# Mutating a minibinder against a Dialister phosphatase

The target was a protein-tyrosine-phosphatase from Dialister, possibly one domain of it. Its binding site combined loops and helices carrying acidic and aromatic side chains.

Target sequence: MTMQNHEDKLHILFICHGNICRSPMAEMIMKDMVRQRGLDGKYEISSMAATTEEVGHDIYPPAQRTLAAHHIPFTKRRAALMTRKDYEEADYVIAMDEENLDDLSRLTQGDPEKKISRLLDWAGETRDVADPWYTGNFEKTYEDIAKGCRAVLEKLS

Starting 89-residue binder: MRPLTDEEIRRLLREHGPKMRVEDGGEFDPEGADEVVREFLRELLREHPDAAEDEIARRLRRVLREHGYPITRRDMRDFLEEFKEELFR

Computed backbone of the complex, before any changes:
Amino acid sequence: MTMQNHEDKLHILFICHGNICRSPMAEMIMKDMVRQRGLDGKYEISSMAATTEEVGHDIYPPAQRTLAAHHIPFTKRRAALMTRKDYEEADYVIAMDEENLDDLSRLTQGDPEKKISRLLDWAGETRDVADPWYTGNFEKTYEDIAKGCRAVLEKLS
Amino acid sequence: MRPLTDEEIRRLLREHGPKMRVEDGGEFDPEGADEVVREFLRELLREHPDAAEDEIARRLRRVLREHGYPITRRDMRDFLEEFKEELFR
Repeated sequence: MTMQNHEDKLHILFICHGNICRSPMAEMIMKDMVRQRGLDGKYEISSMAATTEEVGHDIYPPAQRTLAAHHIPFTKRRAALMTRKDYEEADYVIAMDEENLDDLSRLTQGDPEKKISRLLDWAGETRDVADPWYTGNFEKTYEDIAKGCRAVLEKLS
Repeated sequence: MRPLTDEEIRRLLREHGPKMRVEDGGEFDPEGADEVVREFLRELLREHPDAAEDEIARRLRRVLREHGYPITRRDMRDFLEEFKEELFR
């Protein structure tokens, strides 16, 4: 059951620096989009960190509030570092910014399976999803993530 | 953003440096980090003149860590607020 469901689904892994703001937001937003479109059976969606700095922490409270304000469901979960196995099991590894891409290149020894990309590139925009830890603007980050997630679904569905 | 003088950079580092922490629990060394910050800002203005605030913070923190000044994300965020006020004044 597990292996067949895994192999029958496209596995999308979102990555950000600490896995407490941008990548869990992307995970929950994409899960909601997929569910609303009746596509649950086609996608496996997860998120992880490029660093160990926030491992074990839940979604950062301002990010939780932003998801709630947009009626995006989420549950308690813990930030985790992406492992080599996680990379190998994913079909797409989607980062938020250039620093994530650099970290992923080092973690994967050059992305040998050529599956790493930056979220907003899917929407035709060569730019980062800004880190709300620094900007404080969780709403703008939400909007950019939602734009990117829509573009991913449109291109893969 | 506008170029900061060496004196402005040194003042920011002296004023805020003693409050900063490194990831391993030690104290941030603003005197030792001074040249790293100045080289970073020169390169930033040349290579990434339109860099966003969070990009500046991430890039500076990375360069500092690579040169032996691993400032925490929390203290980098607080420093960015002061740095931003000077850059966009």

All structures and mutation effects here were inferred from computational predictions, not measured. Each variant was built on the best design so far, called the reference, and compared with it. Mutated residues always belong to the binder.

## 1. Position 62

Isoleucine was put in place of Arg62, in helix 3, which only grazed target Glu99. The predicted complex was much looser than with the reference. No reliable pose emerged. Arginine's charge may have suited the acidic surroundings, but so faint a contact explained little.

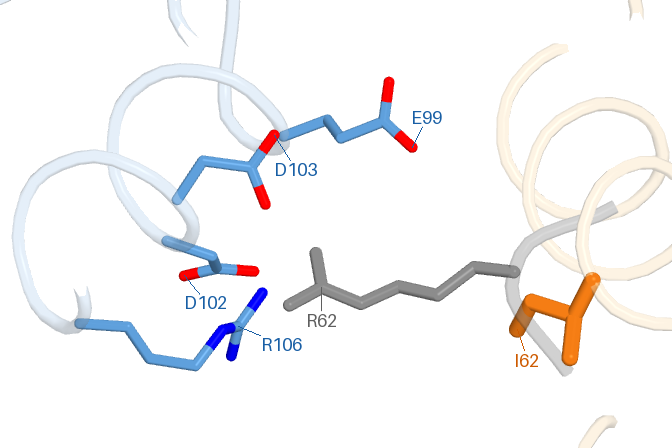
Isoleucine in place of Arg62, overlaid on the earlier pose near target Glu99 and Asp103 (old side chain gray, new orange, target blue). Here and below, any dashes link polar atoms that lie close in one sampled model; the text follows the consensus of the predictions, so the two can differ.

## 2. Position 34

Glutamate went in place of Asp34, a helix 2 residue without stable target contact. Predicted affinity improved, and this variant became the reference. Glu34 made no stable contact either. Binder Glu23 no longer lay near target Glu53, possibly easing repulsion, but the link was unclear.

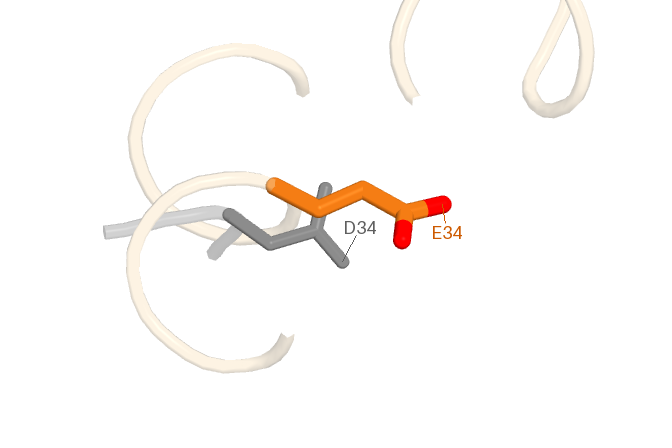
Glutamate in place of Asp34, with no target residue close enough to draw.

## 3. Position 53

Methionine was tried in place of the binder's Glu53, in helix 3, which rested against target Thr135. With this mutation, the binder was expected to bind far worse. It could not be placed confidently, and the one former contact did not explain why.

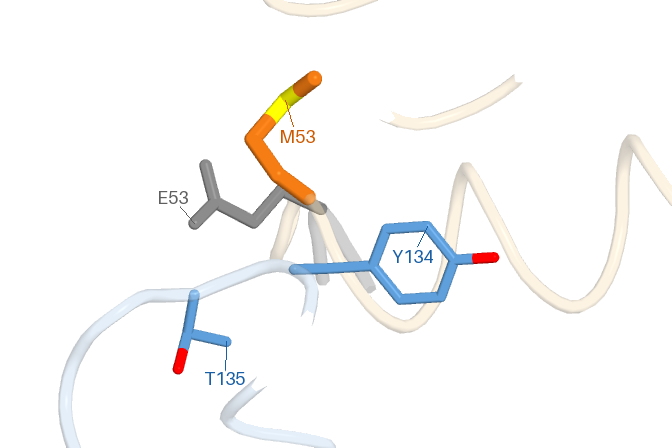
Methionine in place of binder Glu53, beside target Tyr134 and Thr135.

## 4. Positions 58 and 61

Helix 3 received asparagine in place of Arg58 and glutamine in place of Arg61. Arg58 had packed against target Asp97, Glu99 and Tyr134 and formed salt bridges with Asp97 and Asp128; Arg61 had paired with target Glu53. The mutations made the binder a much less potent partner in the prediction, with no dependable pose. Neutral amides cannot form salt bridges, a plausible cause, though the two effects were inseparable.

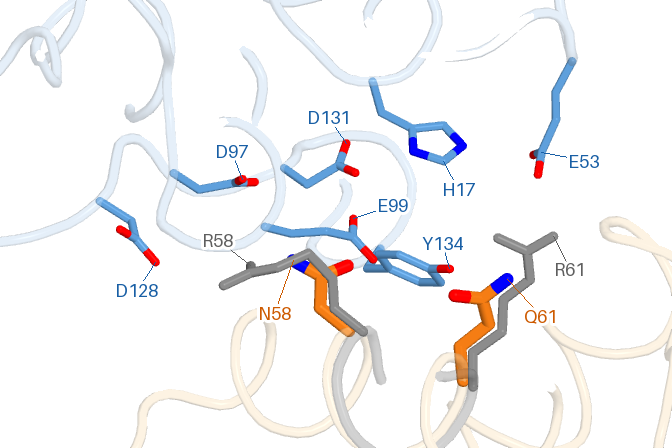
Asparagine in place of Arg58 and glutamine in place of Arg61, overlaid on the earlier pose near target Glu53, Asp97 and Asp128.

## 5. Position 76

Isoleucine was put in place of Met76, which lay in helix 4 against target Tyr134. This was a large predicted setback, leaving the binding mode uncertain. Both residues are hydrophobic, so shape probably mattered: methionine can bend along a ring, whereas isoleucine branches near the backbone.

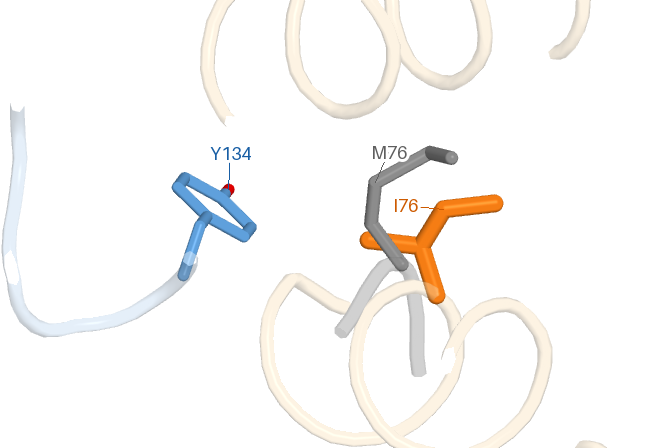
Isoleucine in place of Met76, beside target Tyr134.

## 6. Position 77

Valine went in place of Arg77, in helix 4, which hydrogen-bonded to target Tyr60 and leaned on Trp133 and Tyr134. The modelled complex was far looser than the reference complex, and its arrangement was unresolved. Valine presumably lacked both the reach to cover those rings and a hydrogen-bond donor.

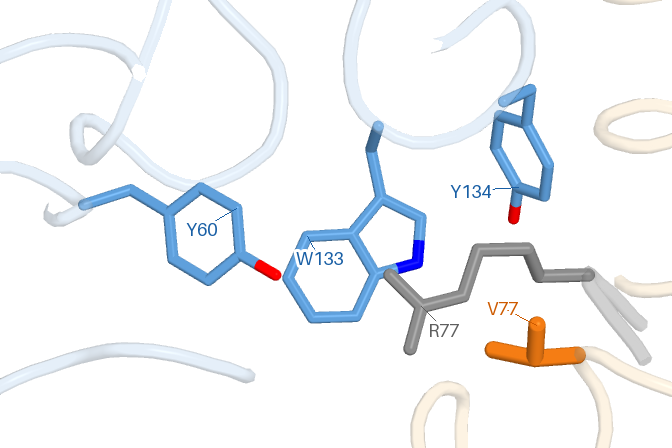
Valine in place of Arg77, near target Tyr60, Trp133 and Tyr134.

## 7. Positions 73 and 74

Helix 4 took lysine in place of Arg73 and leucine in place of Arg74. Arg73 had packed against target His17 and Trp133, with a salt bridge to Asp131 and a backbone hydrogen bond to Trp133; Arg74 had just brushed Trp133. Predicted affinity fell sharply, and no convincing pose remained. Lysine kept the charge but lacked arginine's flat end, which may have mattered, as may the leucine.

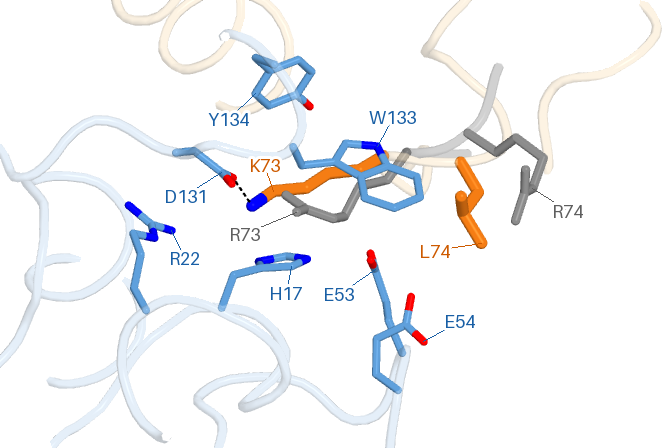
Lysine in place of Arg73 and leucine in place of Arg74, near target His17, Asp131 and Trp133.

## 8. Positions 53 and 73

This variant had histidine in place of binder Glu53, which touched target Thr135, and glutamine in place of Arg73, which engaged target His17, Asp131 and Trp133. It was expected to bind much worse and had no trustworthy pose. Glutamine may have been too short, but position 53 had already proved sensitive alone.

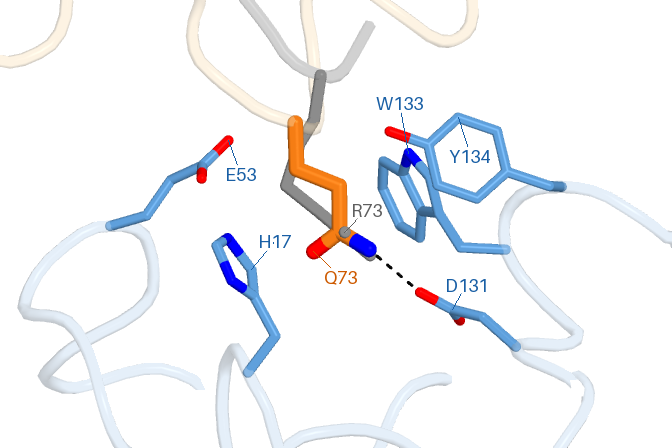
Glutamine in place of Arg73, near target His17, Asp131 and Trp133.

## 9. Positions 80 and 81

Helix 4 received phenylalanine in place of Leu80, which packed against target Tyr134, and glutamine in place of Glu81, which scarcely reached it. The pair made the binder more potent in the prediction, and both were carried forward. Phe80 only grazed Tyr134, while Gln81 hydrogen-bonded to its backbone; binder Arg62 lost a salt bridge to target Asp103. An amide can donate a hydrogen bond where a carboxylate cannot, which may have helped, but neither mutation was tested alone.

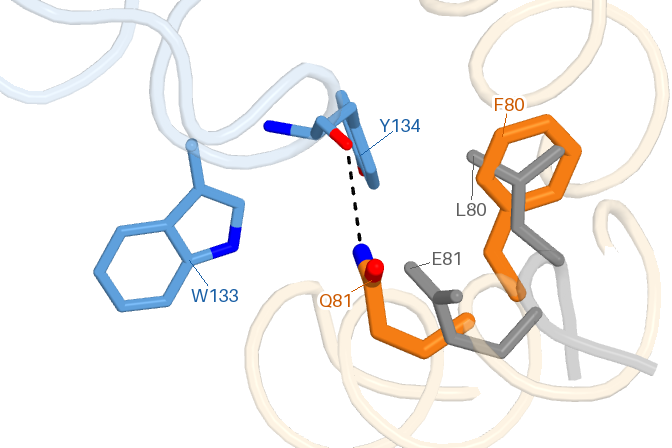
Phenylalanine in place of Leu80 and glutamine in place of Glu81, near target Trp133 and Tyr134.

## 10. Positions 73 and 84

Serine went in place of Arg73, the partner of target His17, Asp131 and Trp133, and glutamate in place of Lys84, which hydrogen-bonded from helix 4 to the target's Tyr134 backbone. Together they were a major predicted setback. Ser73 kept the backbone bond to Trp133 and gained a hydrogen bond to target Glu53, but lost the packing and salt bridge. Glu84 made no lasting contact, and binder Gln81 lost its bond. Either mutation could have been responsible.

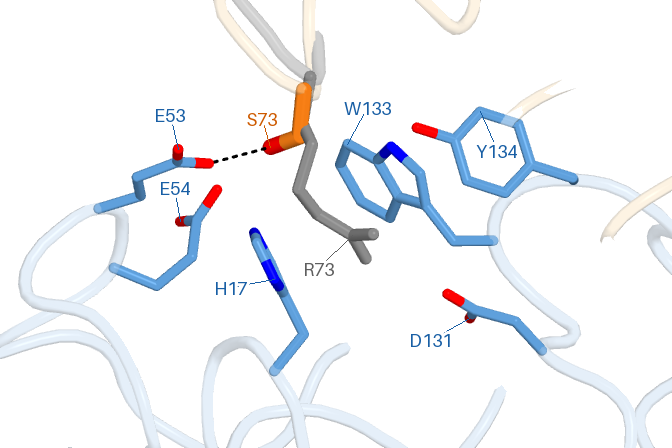
Serine in place of Arg73, near target His17, Glu53, Asp131 and Trp133.

## 11. Position 84

Arginine was tried in place of Lys84, the hydrogen-bond partner of the target's Tyr134 backbone. The computed complex was much looser than with the reference. Arg84 merely skimmed target Tyr134 and Thr135, and binder Gln81 again lost its backbone bond. Charge was conserved, so the bulkier tip probably fitted poorly.

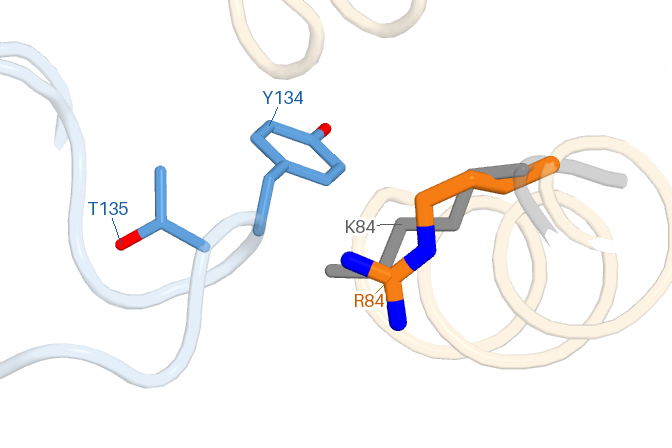
Arginine in place of Lys84, beside target Tyr134 and Thr135.

## 12. Position 73

Threonine was put in place of Arg73, which contacted target His17, Asp131 and Trp133. Predicted affinity worsened greatly. Thr73 hydrogen-bonded to target Glu53 but kept none of arginine's contacts, suggesting that a small polar residue left this space underfilled.

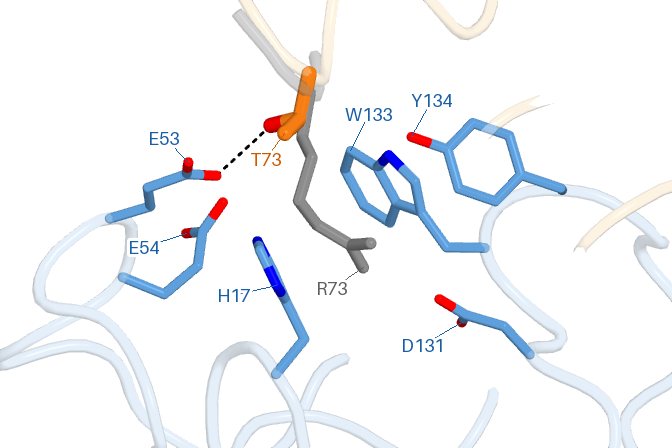
Threonine in place of Arg73, near target His17, Glu53, Asp131 and Trp133.

## 13. Position 73

Tyrosine was put in place of Arg73, which contacted target His17, Asp131 and Trp133. With this mutation the binder was expected to bind better, and it became the reference. Tyr73 packed against target His17, Glu54, Trp133 and Tyr134, made backbone hydrogen bonds with target Glu53 and Trp133, and hydrogen-bonded to Asp131. A large, flat side chain with a polar tip apparently mattered more here than positive charge.

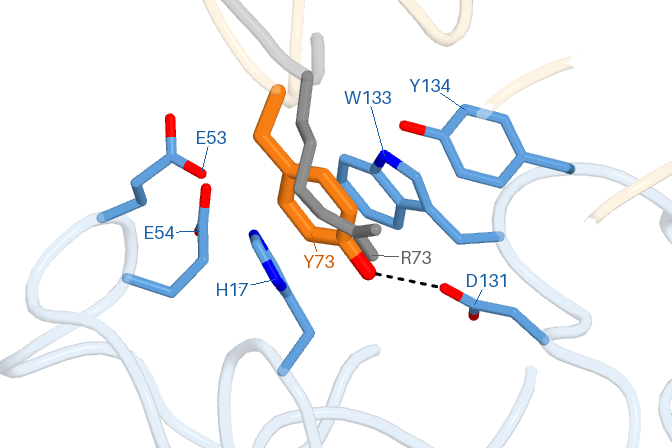
Tyrosine in place of Arg73, among target His17, Glu54, Asp131, Trp133 and Tyr134.

## 14. Positions 58 and 81

This variant carried tyrosine in place of Arg58 and glutamate in place of Gln81. Arg58 had lain against target Asp97 and Glu99, pairing with Asp97 and Asp128; Gln81 had bonded to the target's Tyr134 backbone. The binder was predicted to be far less potent, with no credible pose. Losing a cation beside acids and losing a hydrogen-bond donor could each have contributed.

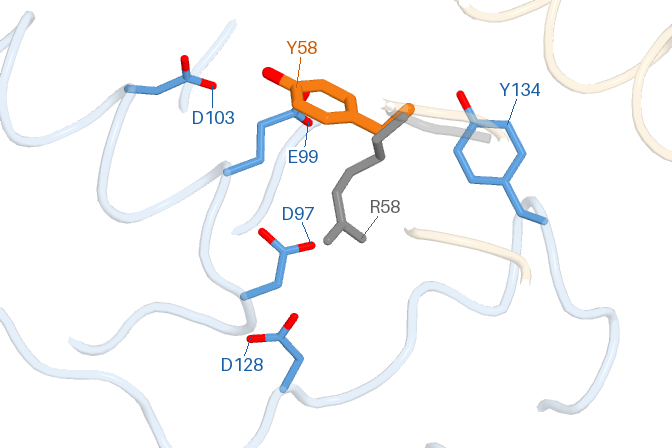
Tyrosine in place of Arg58, overlaid on the earlier pose near target Asp97, Glu99 and Asp128.

## 15. Position 58

Lysine went in place of Arg58, which faced target Asp97, Glu99 and Asp128. The prediction was roughly a wash, so arginine stayed. Lys58 retained the Asp97 salt bridge and Glu99 packing, though not the Asp128 bridge. A long cation seemed sufficient.

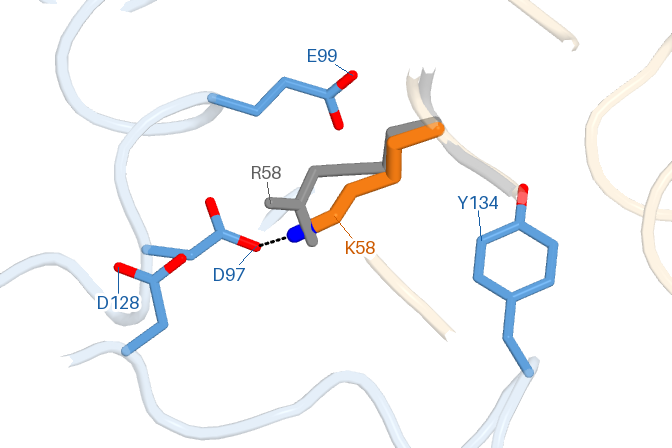
Lysine in place of Arg58, near target Asp97, Glu99 and Asp128.

## 16. Positions 53 and 73

Histidine in place of binder Glu53 was combined with valine in place of Tyr73. The glutamate had lightly touched target Tyr134 and Thr135; the tyrosine had nestled among target His17, Glu54, Trp133 and Tyr134. The predicted complex was far looser than with the reference and lacked a settled pose. Valine probably could not replace the ring, though histidine may have shared the blame.

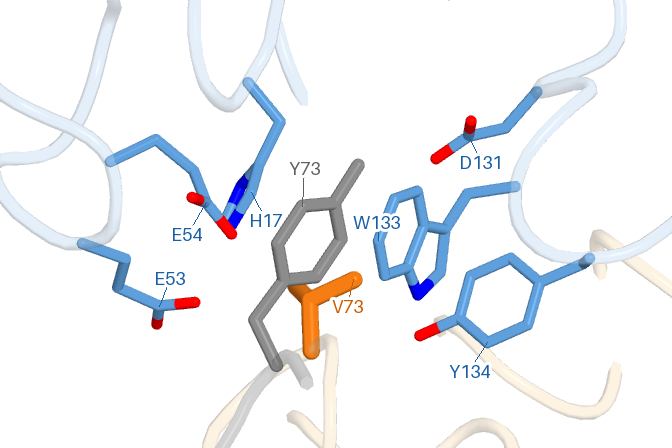
Valine in place of Tyr73, near target His17, Glu54, Trp133 and Tyr134.

## 17. Position 58

Serine was tried in place of Arg58, the salt-bridge partner of target Asp97 and Asp128. Modelled affinity dropped steeply. Ser58 managed only a hydrogen bond to target Glu99, and binder Lys84 lost its bond to the target's Thr135 backbone. Set beside lysine, this suggested that the acidic patch needed charge and reach.

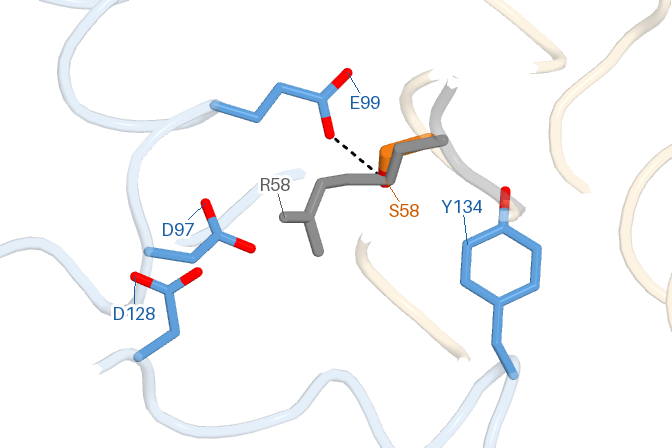
Serine in place of Arg58, near target Asp97, Glu99 and Asp128.

## 18. Positions 57 and 84

Valine went in place of Ala57, which packed from helix 3 against target Tyr134, and proline in place of Lys84, which bonded to the backbone of target Tyr134 and Thr135. This binder was expected to bind far worse and could not be reliably positioned. Valine may have crowded the ring, while proline removed a donor and may have distorted helix 4; their effects were not separated.

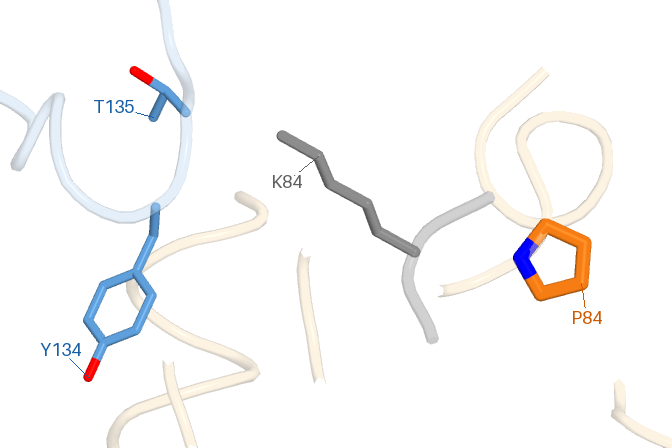
Proline in place of Lys84, overlaid on the earlier pose beside target Tyr134 and Thr135.

## What the target wanted

Variant 13 was the best design, with Glu34, Tyr73, Phe80 and Gln81 carried forward. It was predicted to bind far better than the starting design, through a confidently modelled interface.

Final sequence: MRPLTDEEIRRLLREHGPKMRVEDGGEFDPEGAEEVVREFLRELLREHPDAAEDEIARRLRRVLREHGYPITYRDMRDFFQEFKEELFR

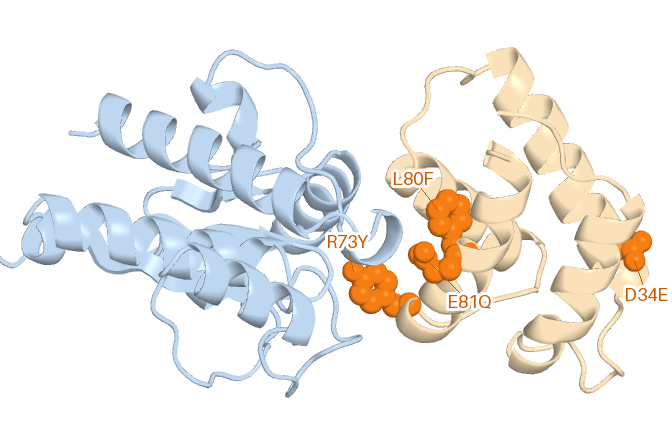
The final complex, with the target pale blue, the binder pale orange and side chains differing from the start as orange spheres.

The predictions favored surrounding the target's Trp133 and Tyr134 with helices 3 and 4. Binder position 73 did best with tyrosine, large, flat and able to hydrogen-bond to target Asp131. Binder Asp54, Ala57, Met76 and Phe80 packed against Tyr134, while Arg74 and Arg77 covered Trp133. Binder Gln81 and Lys84 supplied hydrogen bonds to the adjoining target backbone.

Opposite target Asp97, Glu99 and Asp128, they favored arginine or lysine at binder position 58. Binder Arg61 and Arg74 paired with target Glu53 and Glu54, respectively, although neither was mutated alone.

The predictions argued against small residues at binder positions 58 and 73, β-branched replacements at 62, 76 and 77, and arginine at 84. They also favored keeping the binder's Glu53, despite its sparse contacts.